# Designing a Binder for Cmr5, One Variant at a Time

The target is the CRISPR type III-B/RAMP module-associated protein Cmr5, from Bacteria.

Target sequence: MENLDLKCAEVGKAIAGSSAADVGLLKKALGVLEEQGVYALFLFLKIQRKKNSEEIPSSCEDFLRQTPKDKPLLGAGDLWDGLKKLSENLDDLLFARDLLRQVFIYALYHQQAKSGE

Starting binder sequence: SDKEAAASLIRRLLMAVKYGFLPQLASDGGRRYRRLAELLRRIGIPESDVEELRRVFEIAAAIYYAGESELPPEIRSEIYSFLKRLLEKVKS

Predicted complex (target, then binder):
């Protein structure tokens, strides 16, 4: 049986491992996701100019393309076309938002644990 | 509409049950339960179903706080069946 909580934790840890990730950025990403949604989150992440900043939106994209295994939320092809298509199904869009929220919560926890070291 | 909003929430709960995500979804301080319960009452769903829904959220939250990521299989099946029946009542 697929366990998406464990997948969110894995992706969150990978995002926190990026040199582009920091507590400030991850908090802003959560805010954008909550206030403006999934498409806006990808725009926010893609306009970042930090070294290796592309790793974060790439991790989110790969996650949505693979998850759930039997019916991935993001289809093949262009990211922006895929996000527009995802938005046509509100249930899927909001589920993707819930999953991405959990991903960034885990990423934030991992970053904060590193700071406390 | 209230019916469509309720149906959407229930469908997302069903997805969360299917993919092992319900405890995490239910750990929002009761916000989703209160919103769905309000909608269900407005569309005339019996209070007994709203109370059973409350039990679903309580069970999921308890599992989350126990540090588990998954529902026990028997409980998962019972919750899934209940949510499916609830969705049918909302749609009818």
């Amino acid at each position: 049986m697929e366990n998406l909580d464990l997948k969110c934790a894995e992706v969150g840890k990978a995002i926190a491992g990026s040199s582009a990730a920091d507590v400030g950025l991850l908090k802003k990403a959560l805010g954008v996701l909550e206030e403006q949604g999934v498409y806006a989150l990808f725009l926010f992440l893609k306009i970042q100019r930090k070294k290796n900043s592309e790793e974060i939106p790439s991790s989110c994209e790969d996650f949505l393309r693979q998850t759930p295994k039997d019916k991935p939320l993001l289809g093949a092809g262009d990211l922006w076309d895929g996000l527009k298509k995802l938005s046509e199904n509100l249930d899927d869009l909001l589920f993707a938002r819930d999953l991405l929220r959990q991903v960034f919560i885990y990423a934030l926890y991992h970053q904060q644990a590193k700071s406390g070291e | 509409s209230d019916k469509e909003a309720a149906a959407s929430l229930i469908r997302r709960l069903l997805m969360a049950v299917k993919y092992g995500f319900l405890p995490q979804l239910a750990s929002d301080g009761g916000r989703r339960y209160r919103r769905l319960a309000e909608l269900l009452r407005r569309i005339g769903i019996p209070e007994s179903d709203v109370e059973e829904l409350r039990r679903v959220f309580e069970i999921a939250a308890a599992i989350y706080y126990a540090g588990e990521s998954e529902l026990p299989p028997e409980i998962r099946s019972e919750i899934y069946s209940f949510l499916k029946r609830l969705l049918e009542k909302v749609k009818s």

Every structure and every effect on binding described here comes from a structure prediction model; none was measured in a laboratory.

## F21E + Q24M + E70Q + R76K

True or false: relative to the parent (the best design so far, here the starting binder), combining F21E, Q24M, E70Q and R76K would favor binding to the target.

False; the variant is predicted to bind far worse, and the parent stays as it was. In the parent, F21 and Q24 sit on the binder's second helix. F21 packs against target L4, D5, D98, L99 and Q102, while Q24 hydrogen-bonds to target D5. E70, in a loop, bonds to target N3 and touches target M1, which R76 on helix 5 also contacts. With all four changed, the model finds no arrangement it trusts, so the new contacts can't be read. One likely contributor is F21E, which swaps a greasy ring for a negative charge beside target D5 and D98, but the four mutations were not separated.

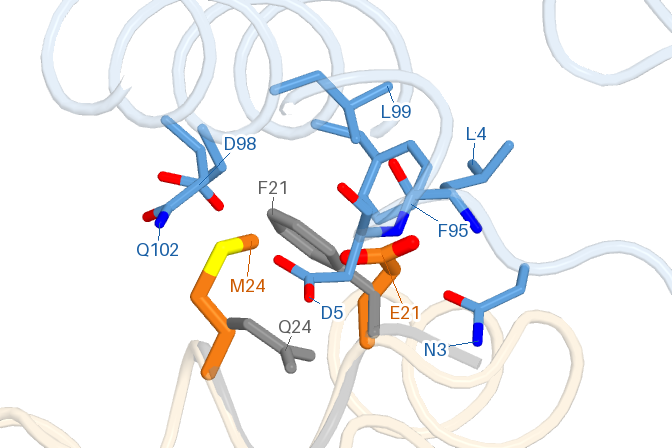
F21E and Q24M laid onto the parent's pose, with old side chains gray, new ones orange and target residues, including L4, D5, D98 and Q102, blue. Here and below, any dashes link polar atoms that lie close in one sampled model; the description keeps to bonds found in a majority of the models.

## R11K + M15L + A16V + L25E

Is the variant carrying R11K, M15L, A16V and L25E worse at binding than the parent?

Yes, it is predicted to be far worse, so none of these mutations is kept. Three of the positions lie on helix 1: R11 forms a salt bridge with target D91, M15 packs on target F95, and A16 only grazes that same F95. The fourth, L25 on helix 2, rests against target D98. The model can't place the variant reliably, so its contacts remain unknown. L25E probably hurts, since it sets an acid next to an acidic target residue, though the milder changes at 11, 15 and 16 may share the blame.

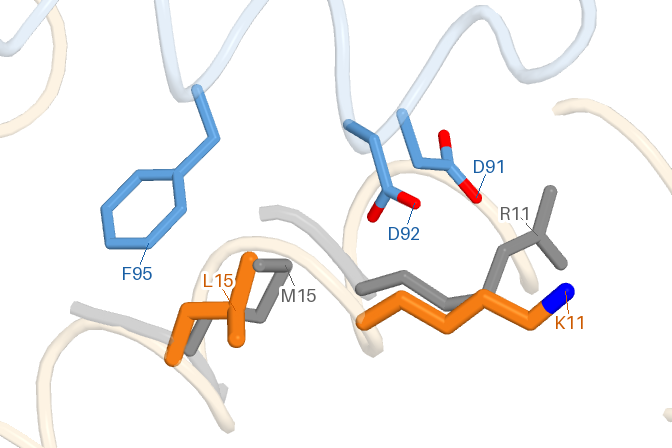
M15L and R11K near target D91, D92 and F95.

## A16D

True or false: the A16D variant would outperform the parent in binding the target.

False; it is predicted to underperform, and A16 stays. This is a single mutation, so the effect belongs to it alone. Position 16 on helix 1 makes only slight contact with target F95, and aspartate does no more. The differences appear around it: binder R12 shifts from target L94 toward F95 and D98, F21 loses its contact with target L4, and Q24 loses its hydrogen bond to target D5. P23 gains a contact with D5. A plausible reason is that a negative charge suits neither the aromatic F95 nor a target surface already rich in aspartates.

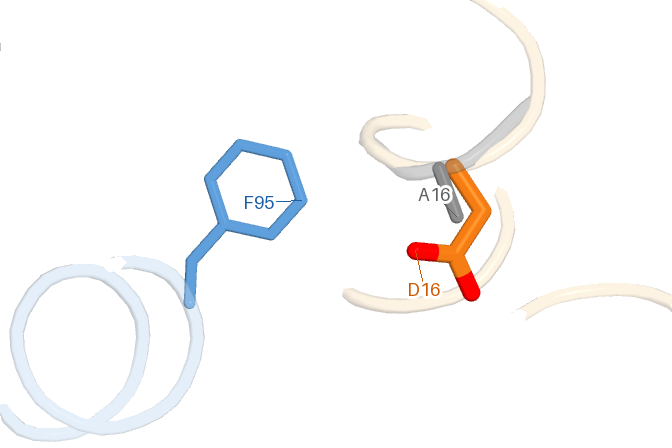
A16D beside target F95.

## Y19A + Q24R

Does the variant with Y19A and Q24R bind the target more tightly than the parent does?

No, it is predicted to bind far less tightly, and the parent is unchanged. Y19, near the end of helix 1, does several jobs. Its side chain packs on target L4, P68, D70 and F95 and hydrogen-bonds to D70, while its backbone bonds to the backbone of L4. Q24, on helix 2, bonds to target D5. The variant yields no dependable pose. Alanine is too small to replace the tyrosine's ring and has no hydroxyl, which probably costs a good deal, but the contribution of Q24R can't be told apart from it.

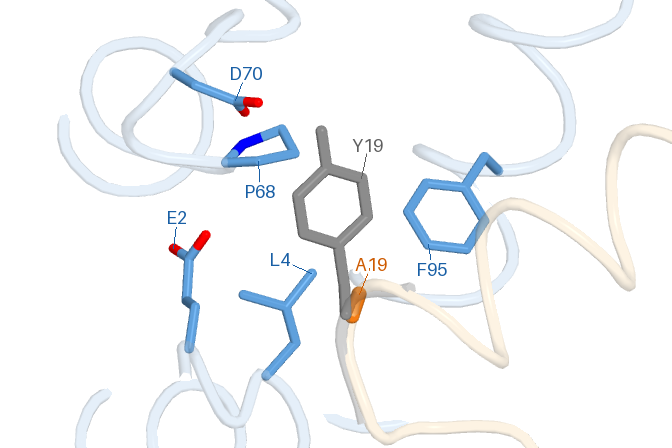
Y19A laid onto the parent's pose, near target L4, P68, D70 and F95.

## Q24V

Should I prioritize Q24V when choosing which binders to make?

Yes, prioritize it; binding is predicted to improve, and V24 is carried into the parent. On helix 2, Q24 held target D5 through a hydrogen bond as well as packing. Valine gives up that bond but still packs on D5 and adds a contact with target Q102. Elsewhere, binder Y19 picks up a contact with target E2. The likely lesson is that a compact, apolar side chain is worth more here than one polar bond, perhaps because it need not give up water to bind.

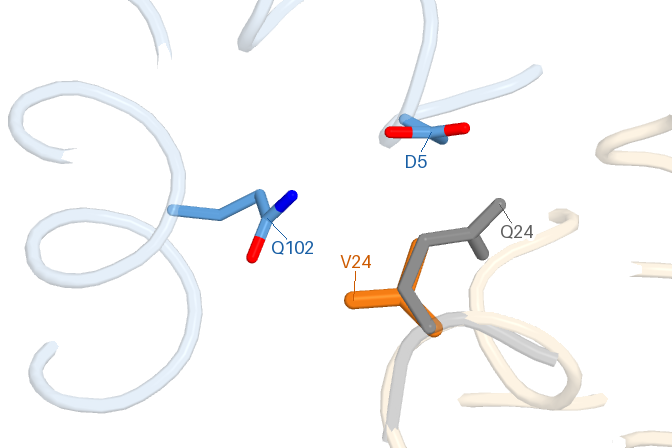
Q24V between target D5 and Q102.

## R12V

Should R12V be considered a gain-of-binding variant?

No, it is predicted to lose binding heavily, so R12 remains. In the middle of helix 1, R12 packs on target D91 and L94. Valine keeps only L94. Neighboring R11 and M15 move onto D91, yet V24 loses both of its target contacts, D5 and Q102, and Y19 loses E2. The loss of a positive charge near target D91 may explain much of this, since valine can offer an acid nothing comparable.

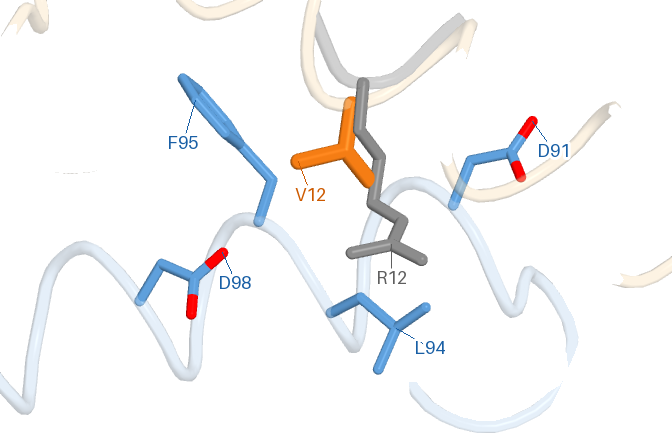
R12V near target D91, L94, F95 and D98.

## A16G + K91E

True or false: relative to the parent, A16G together with K91E would favor binding to the target.

True; binding is predicted to improve, and both mutations join the parent. The contacts don't explain why. G16 grazes target F95 on helix 1 just as A16 did, and position 91, at the far end of helix 5, has no steady target contact before or after. The gain could come from either mutation or from both, perhaps through the binder's own fold rather than the interface.

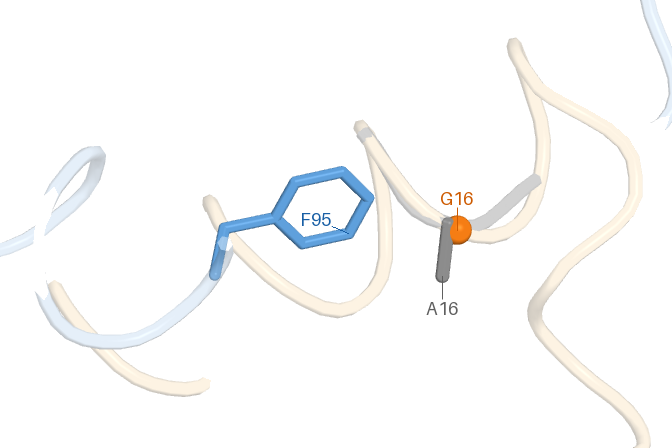
A16G beside target F95.

## M15K

Is the M15K variant worse at binding than the parent?

Yes, it is predicted to be far worse, and M15 stays. On the face of it this is surprising. K15 still packs on target F95 and adds a salt bridge with target D92. Binder R12 also gains a salt bridge, with target D98, and the backbone of G20 bonds to the backbones of target L4 and D5. Against that, R12 leaves D91, F21 leaves F95, and V24 leaves D5. One possible reason is that K15 and R12, both positive and close together on helix 1, repel each other.

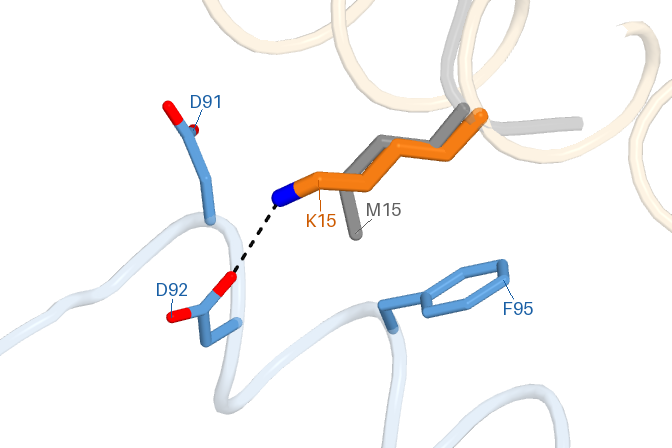
M15K near target D91, D92 and F95.

## R11K + R12K + Y19E + L25A

True or false: the variant combining R11K, R12K, Y19E and L25A would outperform the parent in binding the target.

False; it is predicted to fall far short, and nothing is carried forward. The parent uses R11 for a salt bridge with target D91, R12 for packing on D91 and L94, Y19 for its broad contact around L4, P68, D70 and F95, and L25 for packing on D98. No trustworthy pose emerges for the variant. Y19E is a reasonable suspect, because it puts a negative charge where the tyrosine had bonded to target D70, another acid. The two lysines keep their charge, but their effect is hidden in the mixture, as is that of L25A.

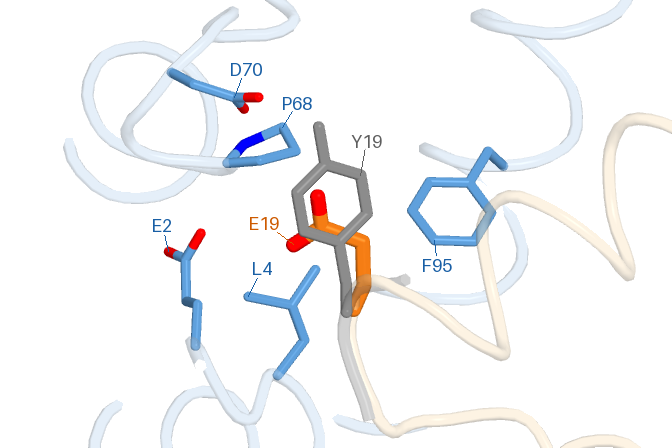
Y19E laid onto the parent's pose, near target L4, P68, D70 and F95.

## R12V + Y19I + F21M + S69N

Does the variant with R12V, Y19I, F21M and S69N bind the target more tightly than the parent does?

No, far less tightly, according to the prediction, and the parent holds. All four positions touch the target. F21 now packs on target L4, D5, C8, F95, D98, L99 and Q102, and S69, in a loop, hydrogen-bonds to target N3 and touches D5. The model can't settle the variant's pose. R12V was already predicted to be costly by itself, so it probably contributes. Isoleucine also lacks the hydroxyl with which Y19 bonds to target D70, but the separate effects of Y19I, F21M and S69N stay unresolved.

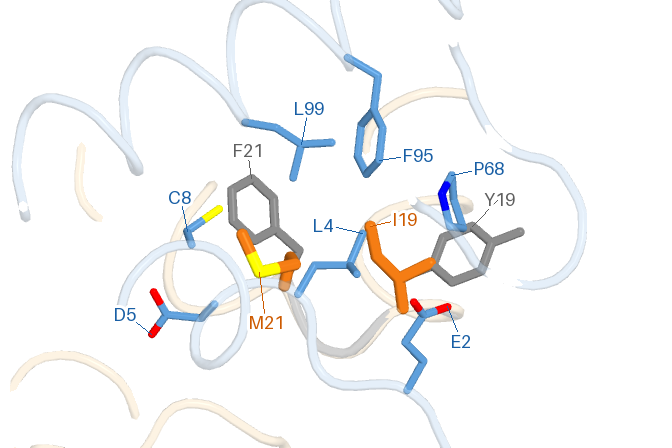
F21M and Y19I laid onto the parent's pose, near target L4, D5, P68, F95 and L99.

## M15A + F21W + R32L + R76T

Should I prioritize the combination of M15A, F21W, R32L and R76T when choosing which binders to make?

No, deprioritize it; binding is predicted to fall sharply, and the parent is kept. M15 covers target F95, F21 fills its wide pocket of contacts, R32 on helix 3 forms a salt bridge with target D98, and R76 on helix 5 packs on target M1. The variant has no pose worth reading. R32L removes a positive charge that pairs with an acid, a probable cost, while tryptophan may simply be too large for the space F21 occupies. Neither idea was tested separately.

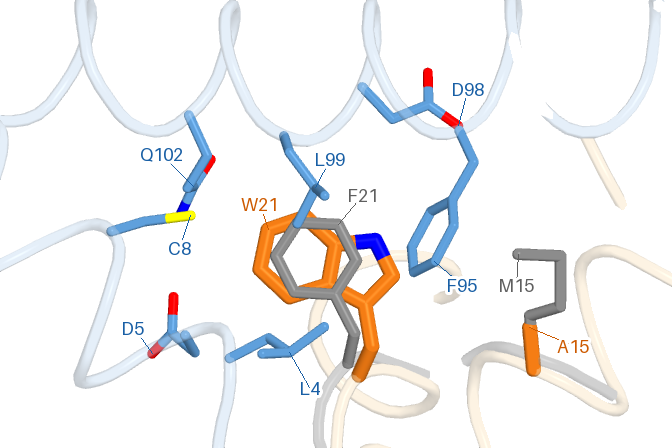
F21W and M15A near target L4, D5, F95, D98 and Q102.

## R12V, with G16 and E91 in place

Should R12V be considered a gain-of-binding variant now that the parent carries G16 and E91?

No, it is again predicted to lose binding by a large margin, and R12 stays. V12 keeps target L94 and gives up D91, as it did in the earlier background. M15 moves onto D91, and the backbone of G20 bonds to the backbones of target L4 and D5. On helix 2, however, V24 loses D5 and Q102, and L25 loses D98. The same inference holds: without arginine's positive charge, this acidic stretch of the target is poorly matched.

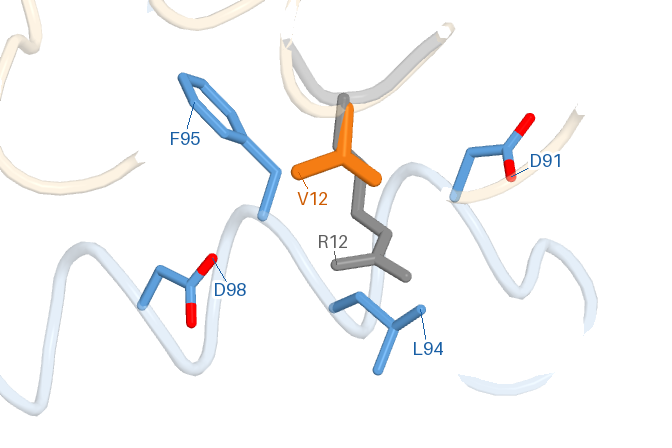
R12V near target D91, L94, F95 and D98, in the later parent.

## R12V + M15K + Y65A + E78A

True or false: relative to the parent, the combination of R12V, M15K, Y65A and E78A would favor binding to the target.

True; binding is predicted to improve, and all four mutations are carried forward. V12 now touches both target D91 and L94, while K15 packs on F95 and forms salt bridges with D91 and D92. S8 trades its hydrogen bond to D91 for packing on target L90, and R11 loses its salt bridge with D91. Positions 65 and 78, on helices 4 and 5, have no steady target contact. R12V and M15K were each predicted to be harmful alone, so the pair may work by moving the positive charge from 12 to 15 without doubling it. Y65A and E78A could also matter; the variant can't say.

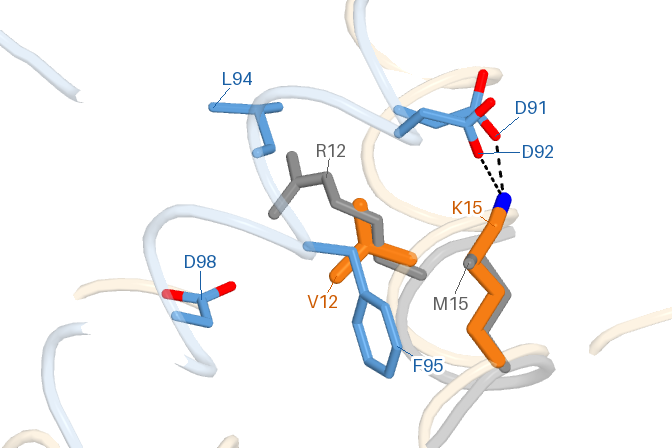
R12V and M15K near target D91, D92, L94, F95 and D98.

## V12I + K18S + F21P + R32A

Is the variant with V12I, K18S, F21P and R32A worse at binding than the parent?

Yes, far worse by prediction, so the parent is untouched. V12 packs on target D91 and L94, K18 at the end of helix 1 forms a salt bridge with target D70, F21 makes the broadest contact of all, and R32 pairs with target D98. The variant's pose is too uncertain to interpret. K18S and R32A each remove a positive charge that faces an acid, and F21P removes an aromatic ring. Any of these could be costly, and nothing here ranks them or clears V12I.

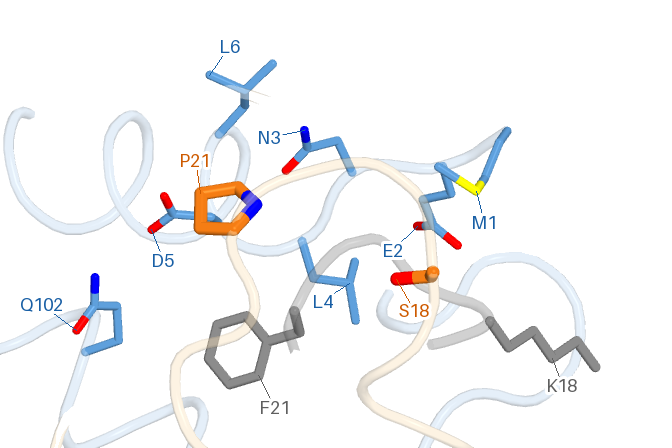
F21P and K18S laid onto the parent's pose, near target M1, N3, L4, D5 and Q102.

## S8I

True or false: the S8I variant would outperform the parent in binding the target.

True; it is predicted to outperform it, and I8 enters the parent. Position 8 lies near the start of helix 1, where S8 packs on target L90. Isoleucine keeps that contact and adds one with D91, while K15 gains packing on target D92. The natural reading is that a larger, apolar side chain covers the greasy L90 better than a small polar serine does.

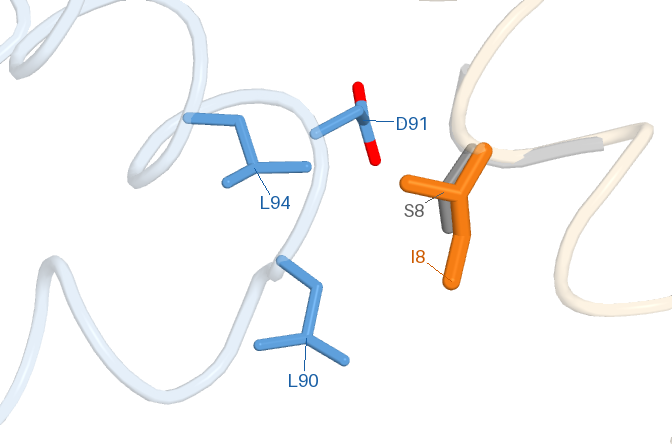
S8I near target L90, D91 and L94.

## K15N

Does the K15N variant bind the target more tightly than the parent does?

No, it is predicted to bind far less tightly, and K15 is retained. K15 forms salt bridges with target D91 and D92 and packs on D92 and F95. Asparagine keeps only F95. The backbone of G20 gains bonds to target L4 and D5, and P23 reaches Q102, but V24 loses D5 and Q102, and L25 loses D98. Asparagine is polar yet uncharged, so the likely loss is the positive charge that answers the two aspartates.

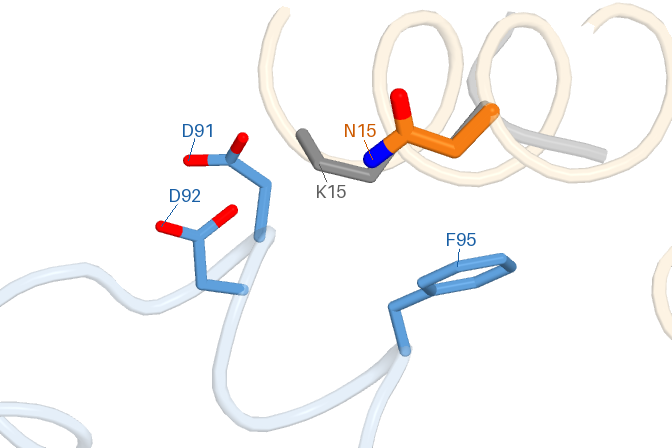
K15N near target D91, D92 and F95.

## K3R + K15M + F21Y + A65E

Should I prioritize the combination of K3R, K15M, F21Y and A65E when choosing which binders to make?

No, deprioritize it; predicted binding drops steeply, and the parent remains. M15 packs on target D91 and F95 but has no salt bridges. Y21 keeps most of F21's contacts, loses C8, and gains a side-chain hydrogen bond to the backbone of target D98. R11 regains its salt bridge with D91, while V24 loses D5 and Q102, and Y19 loses F95. Positions 3 and 65 have no steady target contact either way. The loss of charge at 15 is a likely factor, in keeping with K15N, but F21Y and the others aren't cleared.

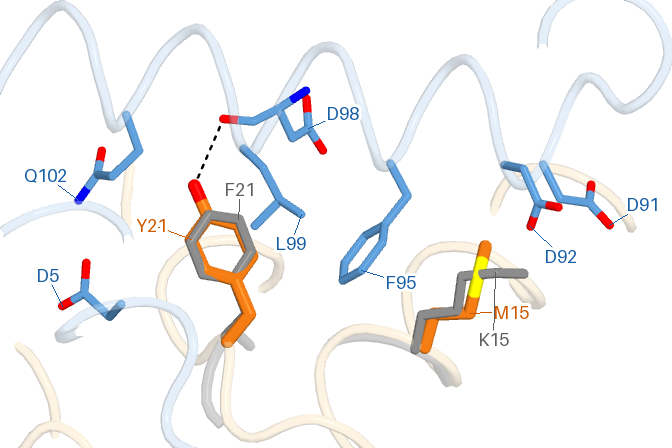
F21Y and K15M near target D5, D91, D92, F95, D98 and Q102.

## V12R + K15R

Should the variant joining V12R and K15R be considered a gain-of-binding variant?

No, it is predicted to lose binding by a wide margin, and neither mutation is kept. R12 forms a salt bridge with target D98 and packs on L94, but it also sits near target R97, a like charge. R15 keeps D92 and F95 while losing the salt bridge with D91. I8 leaves D91, F21 leaves F95, and V24 leaves D5. As with M15K beside R12, two positive side chains at 12 and 15 may repel each other, though the separate effect of K15R is unknown.

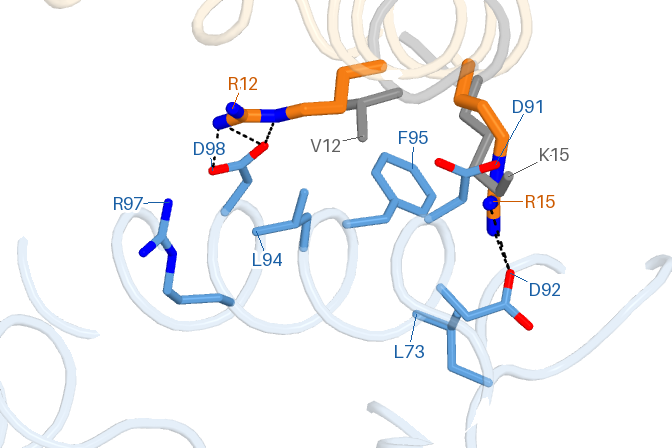
K15R and V12R near target D91, D92, L94, F95, R97 and D98.

## The final design

The overall best is the parent that came out of S8I. It carries S8I, R12V, M15K, A16G, Q24V, Y65A, E78A and K91E, and it is predicted to bind far better than the starting binder.

Final binder sequence: SDKEAAAILIRVLLKGVKYGFLPVLASDGGRRYRRLAELLRRIGIPESDVEELRRVFEIAAAIYAAGESELPPEIRSAIYSFLKRLLEKVES

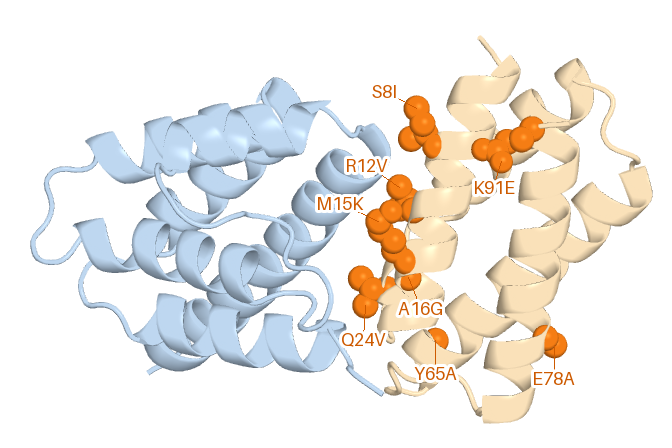
The whole final complex, with the target pale blue, the binder pale orange, and the side chains that differ from the start shown as orange spheres.

## What this target wants from a binder

The target offers a greasy strip edged with acids, and the predictions favor a binder that answers both. On helix 1, position 8 does best with an apolar side chain against target L90. Positions 12 and 15 are best read together: the designs that hold up have one positive charge between them, either R12 with M15 or V12 with K15. Variants with no charge there, or with two, are predicted to be far worse, although the switch from one arrangement to the other came with Y65A and E78A.

Y19 and F21 look like the aromatic anchors. Y19 combines packing with bonds to target L4 and D70, and F21 touches more target residues than any other side chain. Every variant that changes either one is predicted to be far worse, but always alongside other mutations, so the case for keeping them is strong without being isolated. Position 24 favors valine over glutamine; methionine and arginine appeared only in failing mixtures.

Positive charges at K18 and R32, facing target D70 and D98, are sensible to keep, as are L25 against D98 and the loop residues S69 and E70 near target N3. Their evidence also comes only from mixtures. At position 16, the predictions disfavor aspartate and accept glycine, whose gain arrived together with K91E.

The main thing to avoid is added negative charge against this acidic surface. The next is judging a charged position without looking at its neighbors, since a mutation predicted to be harmful alone may belong to a combination that is predicted to help.